Recognition of a GntR-family regulator by a nanobody

A lone tyrosine supplies the only aromatic ring at this site on a GntR-family transcriptional regulator from Pseudonocardiaceae. It lies on a surface of helices and loops, approached here by a 119-residue nanobody. All structures and outcomes below are computed predictions, untested by experiment.

Target sequence: MDQATPNAHPYQQVAGDLAAKITGGALAPGERLPSVRALAEEYGTTNATIQRTLALLAEQGLVDRVPNVGLFVRDPQSPTARTATVEDVMRALTEVQEALADLGQRVARLEEVADVPTGQPAHRSG

Starting nanobody: EVQLVESGGGVVQPGRSLRLSCAASGFTLDHYKMSWVRQAPGKGLEWIGEIHGFGSTEYNPSLKSLVTISRDDSTNTLYLQMNSLRAEDTAIYYCAKYKHKNPNEMDLWGKGTLVTVSS

The predicted pose of the binder on its target:
């Protein structure tokens, strides 16, 4: 086959390396990829080559281009990449719950002072 | 032959810095997520941190200010820089490779290098 590529085109070489990073786990499922410009700098190639690379990887199901958001690694074993997002939301909810508990405690103190003036010392600083 | 070889351990005084190396052979190091893990005497394994495909890192929050993981792709070598060492940092330090198809599991470990922090 005279179209066989004993030396692959630049975009195929970059695609091979990116695919290896994805399947090897160096790039995690759902991870945001560097920009086209940053990838071109990393691989020492052109933006056009990177665009062709990403098109090939998207066709292979390894990356997602999310309009107006960015480029992401697809999880080939789970179409619901939102599992990591759920854990992030749970972490954020825990932080909000802690902040609400702190605010509730502070409000309770303010309500206690407002009802009955105390001999509590004046504020020292602000 | 696929292997990881840690080096650079030894006896150091508290407050000093030390850099550990992990030479990888038989695979391209930056195609896999790599980590450093340690085990102090009588304790379980403690994850120190990991490095991803384009050099981004994540660290154990308790160690984040004290450690830095880096990689030299031209020598296929992973590094762990540790600063302000204390006696509790005495441990065997391992580098580890995550599994190819299952990157949440480590499948290759080095023999470890012992770091003893002693005054």
């Amino acid at each position: 086959m005279d179209q066989a590529t004993p030396n692959a085109h630049p975009y195929q070489q970059v695609a091979g390396d990116l695919a290896a990073k994805i399947t090897g786990g160096a790039l995690a499922p759902g991870e945001r990829l560097p920009s086209v410009r940053a990838l071109a700098e990393e691989y020492g190639t052109t933006n056009a080559t990177i665009q062709r690379t990403l098109a090939l990887l998207a066709e292979q199901g390894l990356v997602d281009r999310v309009p107006n958001v960015g480029l992401f690694v697809r999880d080939p074993q789970s179409p619901t990449a939102r599992t990591a997002t759920v854990e992030d939301v749970m972490r954020a909810l825990t932080e909000v719950q802690e902040a609400l508990a702190d605010l509730g405690q502070r409000v309770a103190r303010l309500e206690e002072v407002a009802d009955v003036p105390t001999g509590q010392p004046a504020h020292r600083s602000g | 032959e696929v292997q990881l070889v840690e080096s650079g351990g030894g006896v150091v005084q508290p407050g000093r810095s030390l850099r550990l190396s992990c030479a990888a052979s038989g695979f391209t190091l930056d195609h896999y997520k790599m980590s450093w893990v340690r085990q102090a005497p009588g304790k379980g394994l403690e994850w120190i941190g990991e490095i991803h495909g384009f050099g981004s890192t994540e660290y154990n929050p308790s160690l984040k200010s004290l450690v830095t993981i880096s990689r030299d792709d031209s020598t296929n070598t992973l590094y762990l820089q540790m600063n302000s060492l204390r006696a509790e940092d005495t441990a065997i330090y391992y580098c580890a490779k995550y599994k190819h198809k299952n990157p949440n599991e480590m499948d290759l470990w080095g023999k470890g290098t012992l770091v003893t922090v002693s005054s």

Residues are numbered sequentially along each chain, not by an antibody scheme. In the binder's CDR2, F54 rests against that tyrosine, Y43, and target L18, K21, L27, P34, L39 and E42, while G53 forms a backbone-to-backbone hydrogen bond with target A26. In CDR1, D30 makes a salt bridge and a backbone hydrogen bond to target K21 but lies near the like-charged target D17. Binder H31 hydrogen-bonds to D17 and touches target A20, and binder Y32 covers target G24. In CDR3, H100 meets target T23 and G24, and P103 meets target G25. Each variant is built on, and compared with, the best design so far, called the template.

F54->Y adds a hydroxyl to the ring lying among target L18, L27, L39 and Y43. Predicted binding deteriorates, and the variant has no reliable pose. These largely nonpolar surroundings may accommodate a hydroxyl poorly. F54 stays.

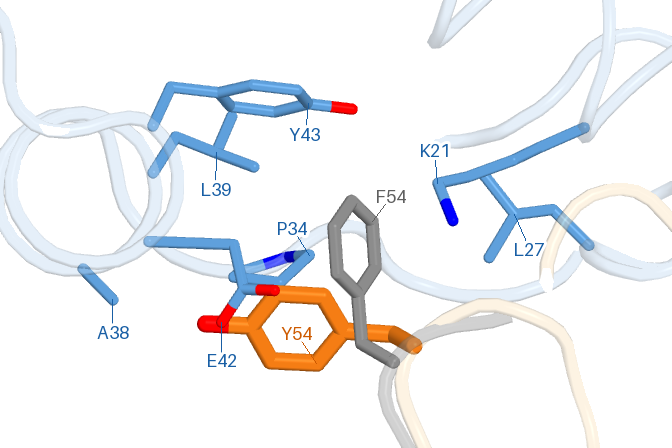
F54->Y on the template's pose near target L27, L39 and Y43, with the old side chain gray, the new one orange and target residues blue. Dashes in these pictures mark polar contacts in a single prediction; some don't hold up in repeat predictions, and the text doesn't count them.

H100->P replaces the CDR3 histidine that touches target T23 and G24. The binder is now predicted to bind far more readily, and this variant becomes the template. Proline keeps only the G24 contact, the pose shifts, and binder D30 loses its backbone hydrogen bond to target K21. The contacts do not explain the gain, though proline may restrain CDR3 in a suitable shape.

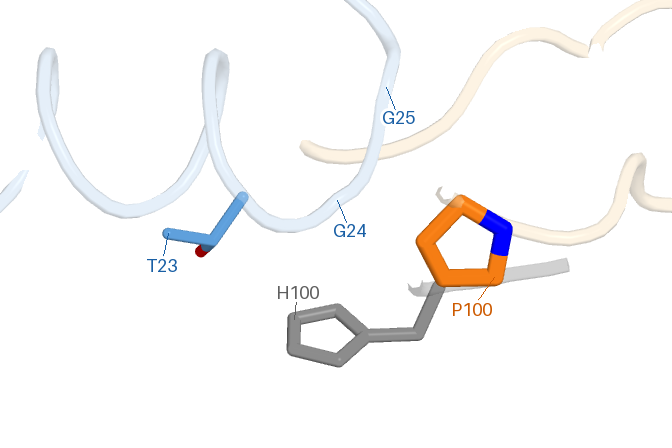
H100->P beside target T23, G24 and G25.

Y32->H, K33->T and F54->R alter the ring over target G24, a CDR1 lysine that grazes target G25 and A26, and the central phenylalanine. Computationally, this binder compares very unfavorably with the template, and its placement is uncertain. A charge among the target's leucines is a plausible cost, but the mutations cannot be judged separately.

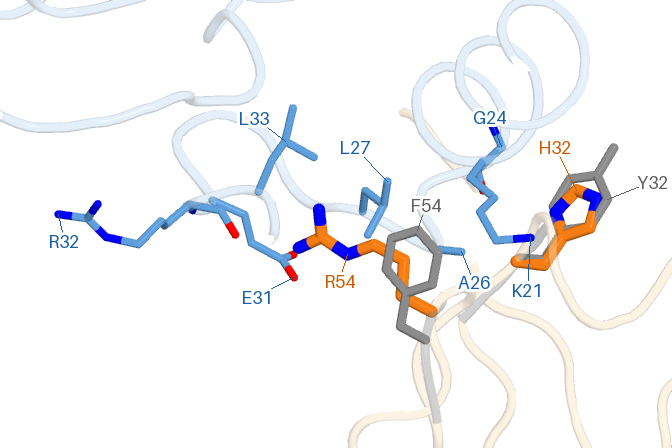
F54->R and Y32->H on the template's pose near target K21, G24 and L27.

D30->E, H52->A and F54->Y lengthen the acid paired with target K21, trim a CDR2 histidine that brushes target A26, and add a hydroxyl to the ring beside target Y43. The combination severely impairs modelled binding and yields no dependable pose. Tyrosine, already unfavorable alone, probably contributes.

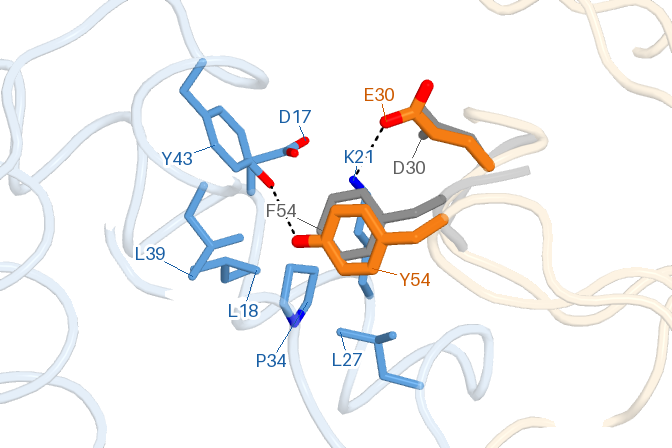
F54->Y and D30->E with target D17, K21, L27 and Y43.

G53->A, F54->H and P100->Q change the glycine bonded to target A26, the ring among the target's leucines, and the proline on target G24. Against the template, predicted binding is much weaker, with no settled pose. Crowding at the glycine, a more polar ring and a looser CDR3 could each play a part.

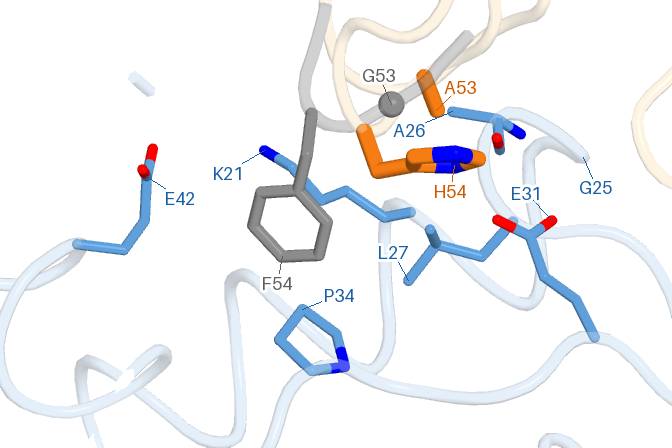
F54->H and G53->A on the template's pose near target A26, L27 and P34.

G53->N puts a side chain where the binder's backbone meets that of target A26. Once it is introduced, the computed interaction weakens sharply, and no contacts can be trusted. Glycine probably permits a close approach, or a loop conformation, that a larger residue disturbs.

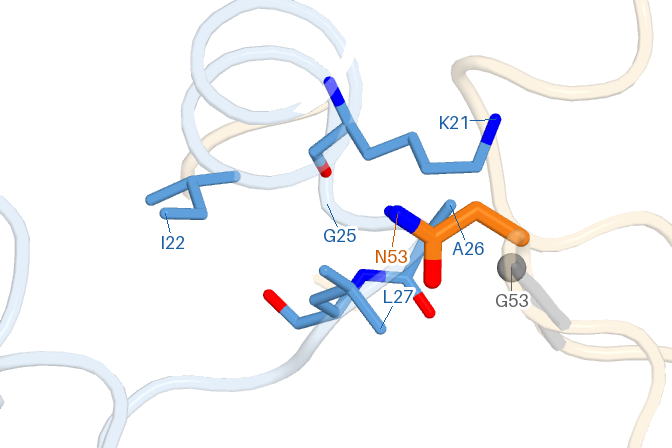
G53->N on the template's pose near target K21, G25, A26 and L27.

K33->L exchanges the lysine at the margin of target G25 and A26 for a branched hydrocarbon. Predicted binding deteriorates greatly, and the pose becomes uncertain. Such faint contacts do not account for the loss. The lysine may instead support the binder's own loops or supply a useful charge.

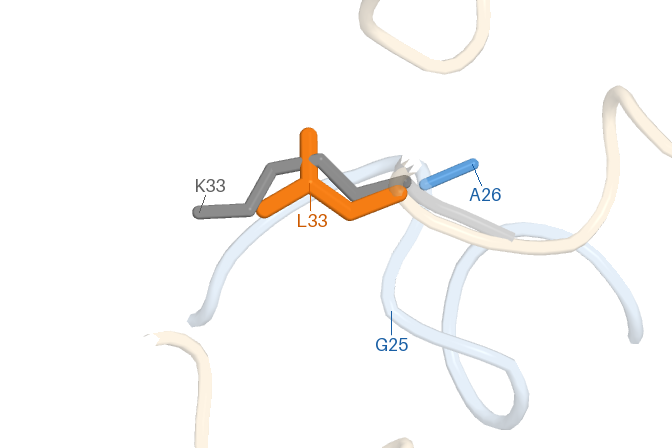
K33->L on the template's pose near target G25 and A26.

T28->H, H52->F and F54->W enlarge a CDR1 residue with no lasting contact, the histidine near target A26, and the ring against target L39 and Y43. The nanobody is expected to bind far less readily and cannot be placed reliably. Tryptophan may be too bulky, although its effect is not isolated.

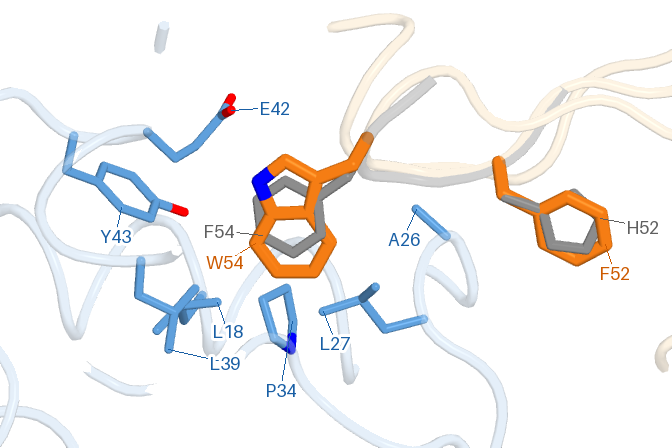
F54->W and H52->F on the template's pose near target A26, L27, L39 and Y43.

T28->M, H31->I and F54->Y change the same free threonine, the central ring, and a histidine that, in the template, touches target A20 and hydrogen-bonds to D17 and, through its backbone, A26. In the computation this variant fares much worse than the template, without a credible pose. Isoleucine's side chain cannot hydrogen-bond to target D17, which may compound the cost of tyrosine.

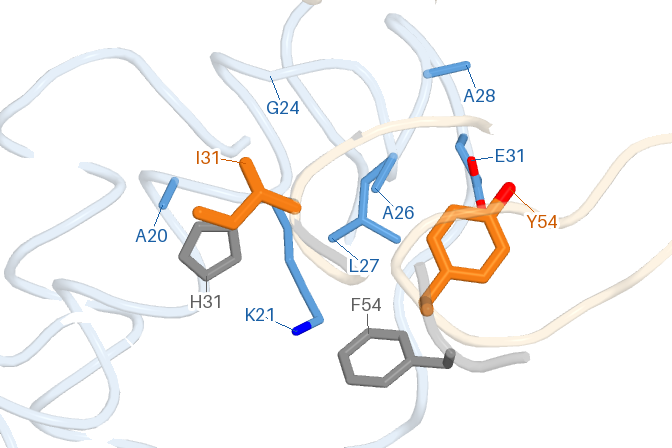
F54->Y and H31->I on the template's pose near target A20, K21 and L27.

T28->S removes a methyl group from the threonine, which has no regular partner on the target. It leaves predicted binding about where it was, and the template keeps T28. Serine also stays unengaged, although the pose shifts and binder D30 regains its backbone hydrogen bond to target K21. That bond seems to matter little.

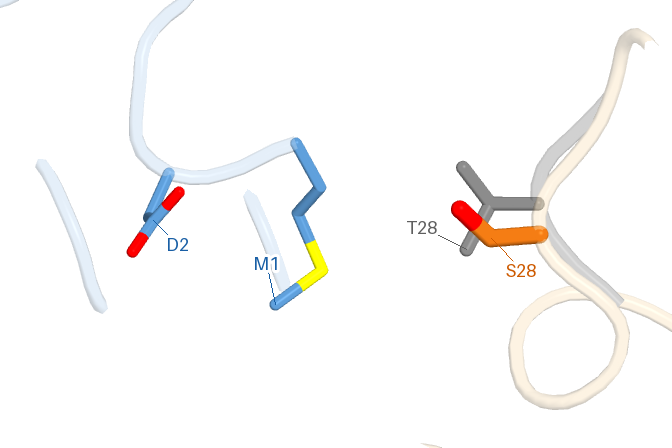
T28->S with target M1 and D2.

T28->L, F54->L and P100->Y replace that threonine, the ring beside target Y43, and the proline on target G24. Relative to the template, modelled binding is far weaker, and no clear pose emerges. Leucine may fill the ring's space poorly, or CDR3 may suffer from losing proline.

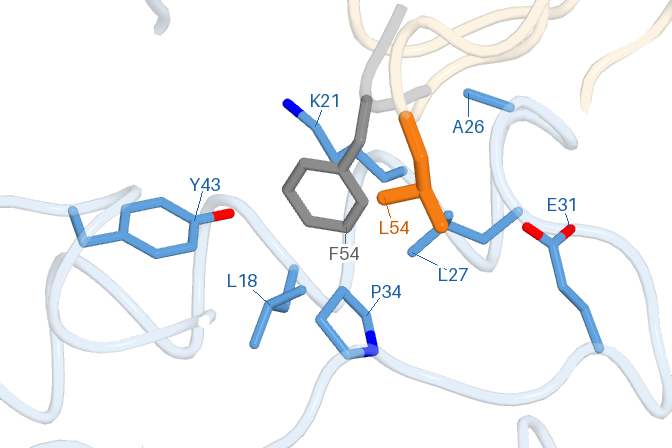
F54->L on the template's pose near target L18, L27, P34 and Y43.

S56->R gives a long, positive side chain to a CDR2 position that lacks any consistent contact. With it in place, the predicted interaction strengthens, and the variant becomes the template, carrying P100 and R56. The pose shifts and R56 forms a salt bridge with target E31. Arginine probably helps by reaching an acidic loop residue beyond serine's range.

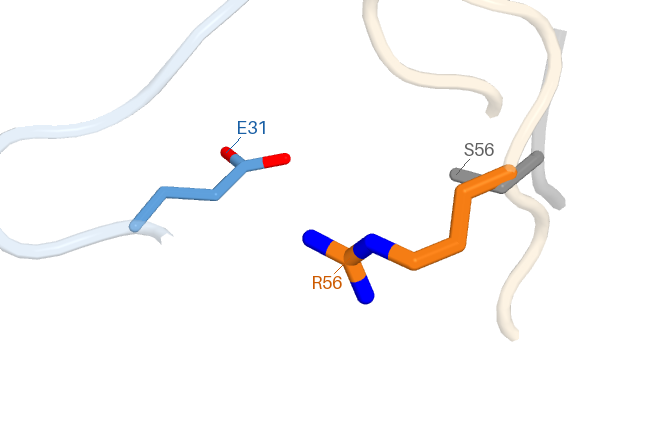
S56->R with target E31.

K33->Y substitutes an aromatic ring for the lysine, which now skims target G24, G25 and A26. Computed binding deteriorates steeply, leaving no trustworthy pose. Since leucine also fares badly, lysine's charge or flexibility may be important, though the contacts do not show how.

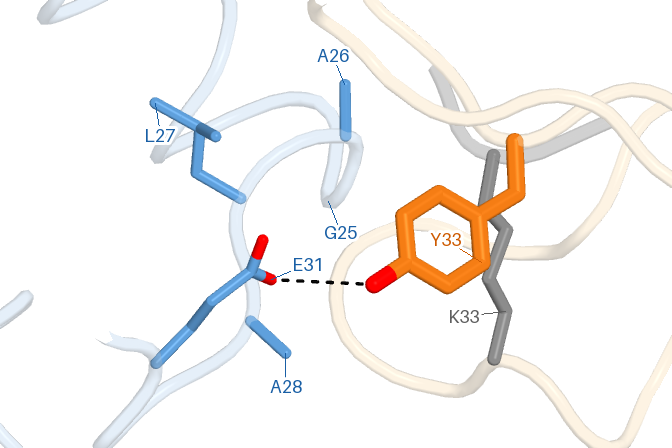
K33->Y beside target G25, A26, L27 and E31.

H52->I, G53->K and P100->T alter the histidine now grazing target A26 and E31, the glycine bonded to A26, and the proline on target G24. The binder is predicted to engage much less readily, and its position is unresolved. The loss of glycine is a likely contributor, given the result with asparagine alone.

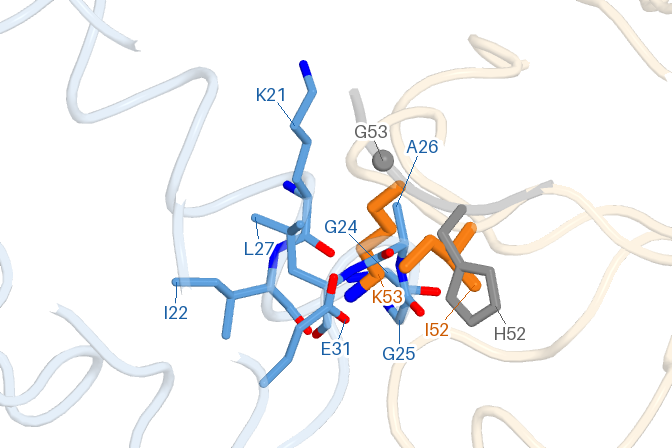
G53->K and H52->I on the template's pose near target G25, A26 and E31.

D30->S, H52->G and G55->S remove the acid near target K21 and D17, remove the ring near target A26 and E31, and add a small side chain at an unengaged CDR2 position. Computationally, this binder compares favorably with the template and replaces it. S30 gives up the salt bridge and only brushes target K21 and A26, G52 grazes A26, and S55 remains unengaged. Binder R56 gains a hydrogen bond to the backbone of target R32, while F54 loses contact with target K21. Relief of the repulsion from target D17 and the new hydrogen bond may both help, but no single mutation can be credited.

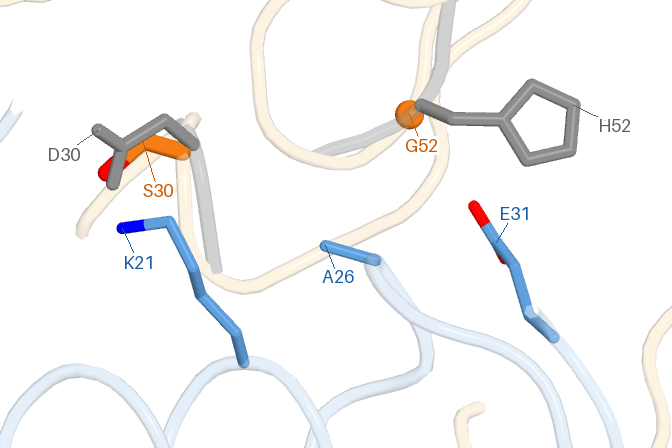
D30->S and H52->G with target K21, A26 and E31.

The best design overall carries D30->S, H52->G, G55->S, S56->R and H100->P. It is predicted to bind far better than the starting nanobody, with a confidently modelled interface.

Final sequence: EVQLVESGGGVVQPGRSLRLSCAASGFTLSHYKMSWVRQAPGKGLEWIGEIGGFSRTEYNPSLKSLVTISRDDSTNTLYLQMNSLRAEDTAIYYCAKYKPKNPNEMDLWGKGTLVTVSS

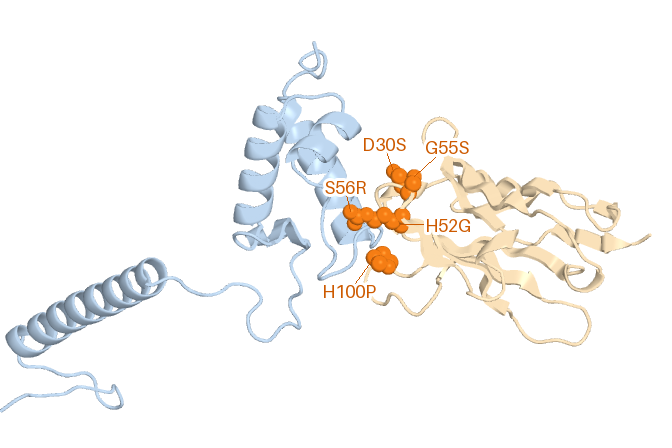
The final complex, with the target pale blue, the binder pale orange and side chains that differ from the start as orange spheres.

For this target, the predictions favor a binder with phenylalanine at position 54, set against target L18, L27, P34, L39, E42 and Y43, and glycine at 53, bonded to the backbone of target A26. Around this core, binder H31 hydrogen-bonds to target D17 and A26, binder Y32 and P100 cover target G24, and arginine at 56 engages target E31 and R32. Lysine is preferred at binder position 33 despite its slight contact, and small, neutral residues at 30, 52 and 55 are favored as a set. The changes to avoid are a side chain at 53, leucine or tyrosine at 33, and tyrosine at 54. Other replacements of F54 also look unfavorable, although they appear only alongside further mutations.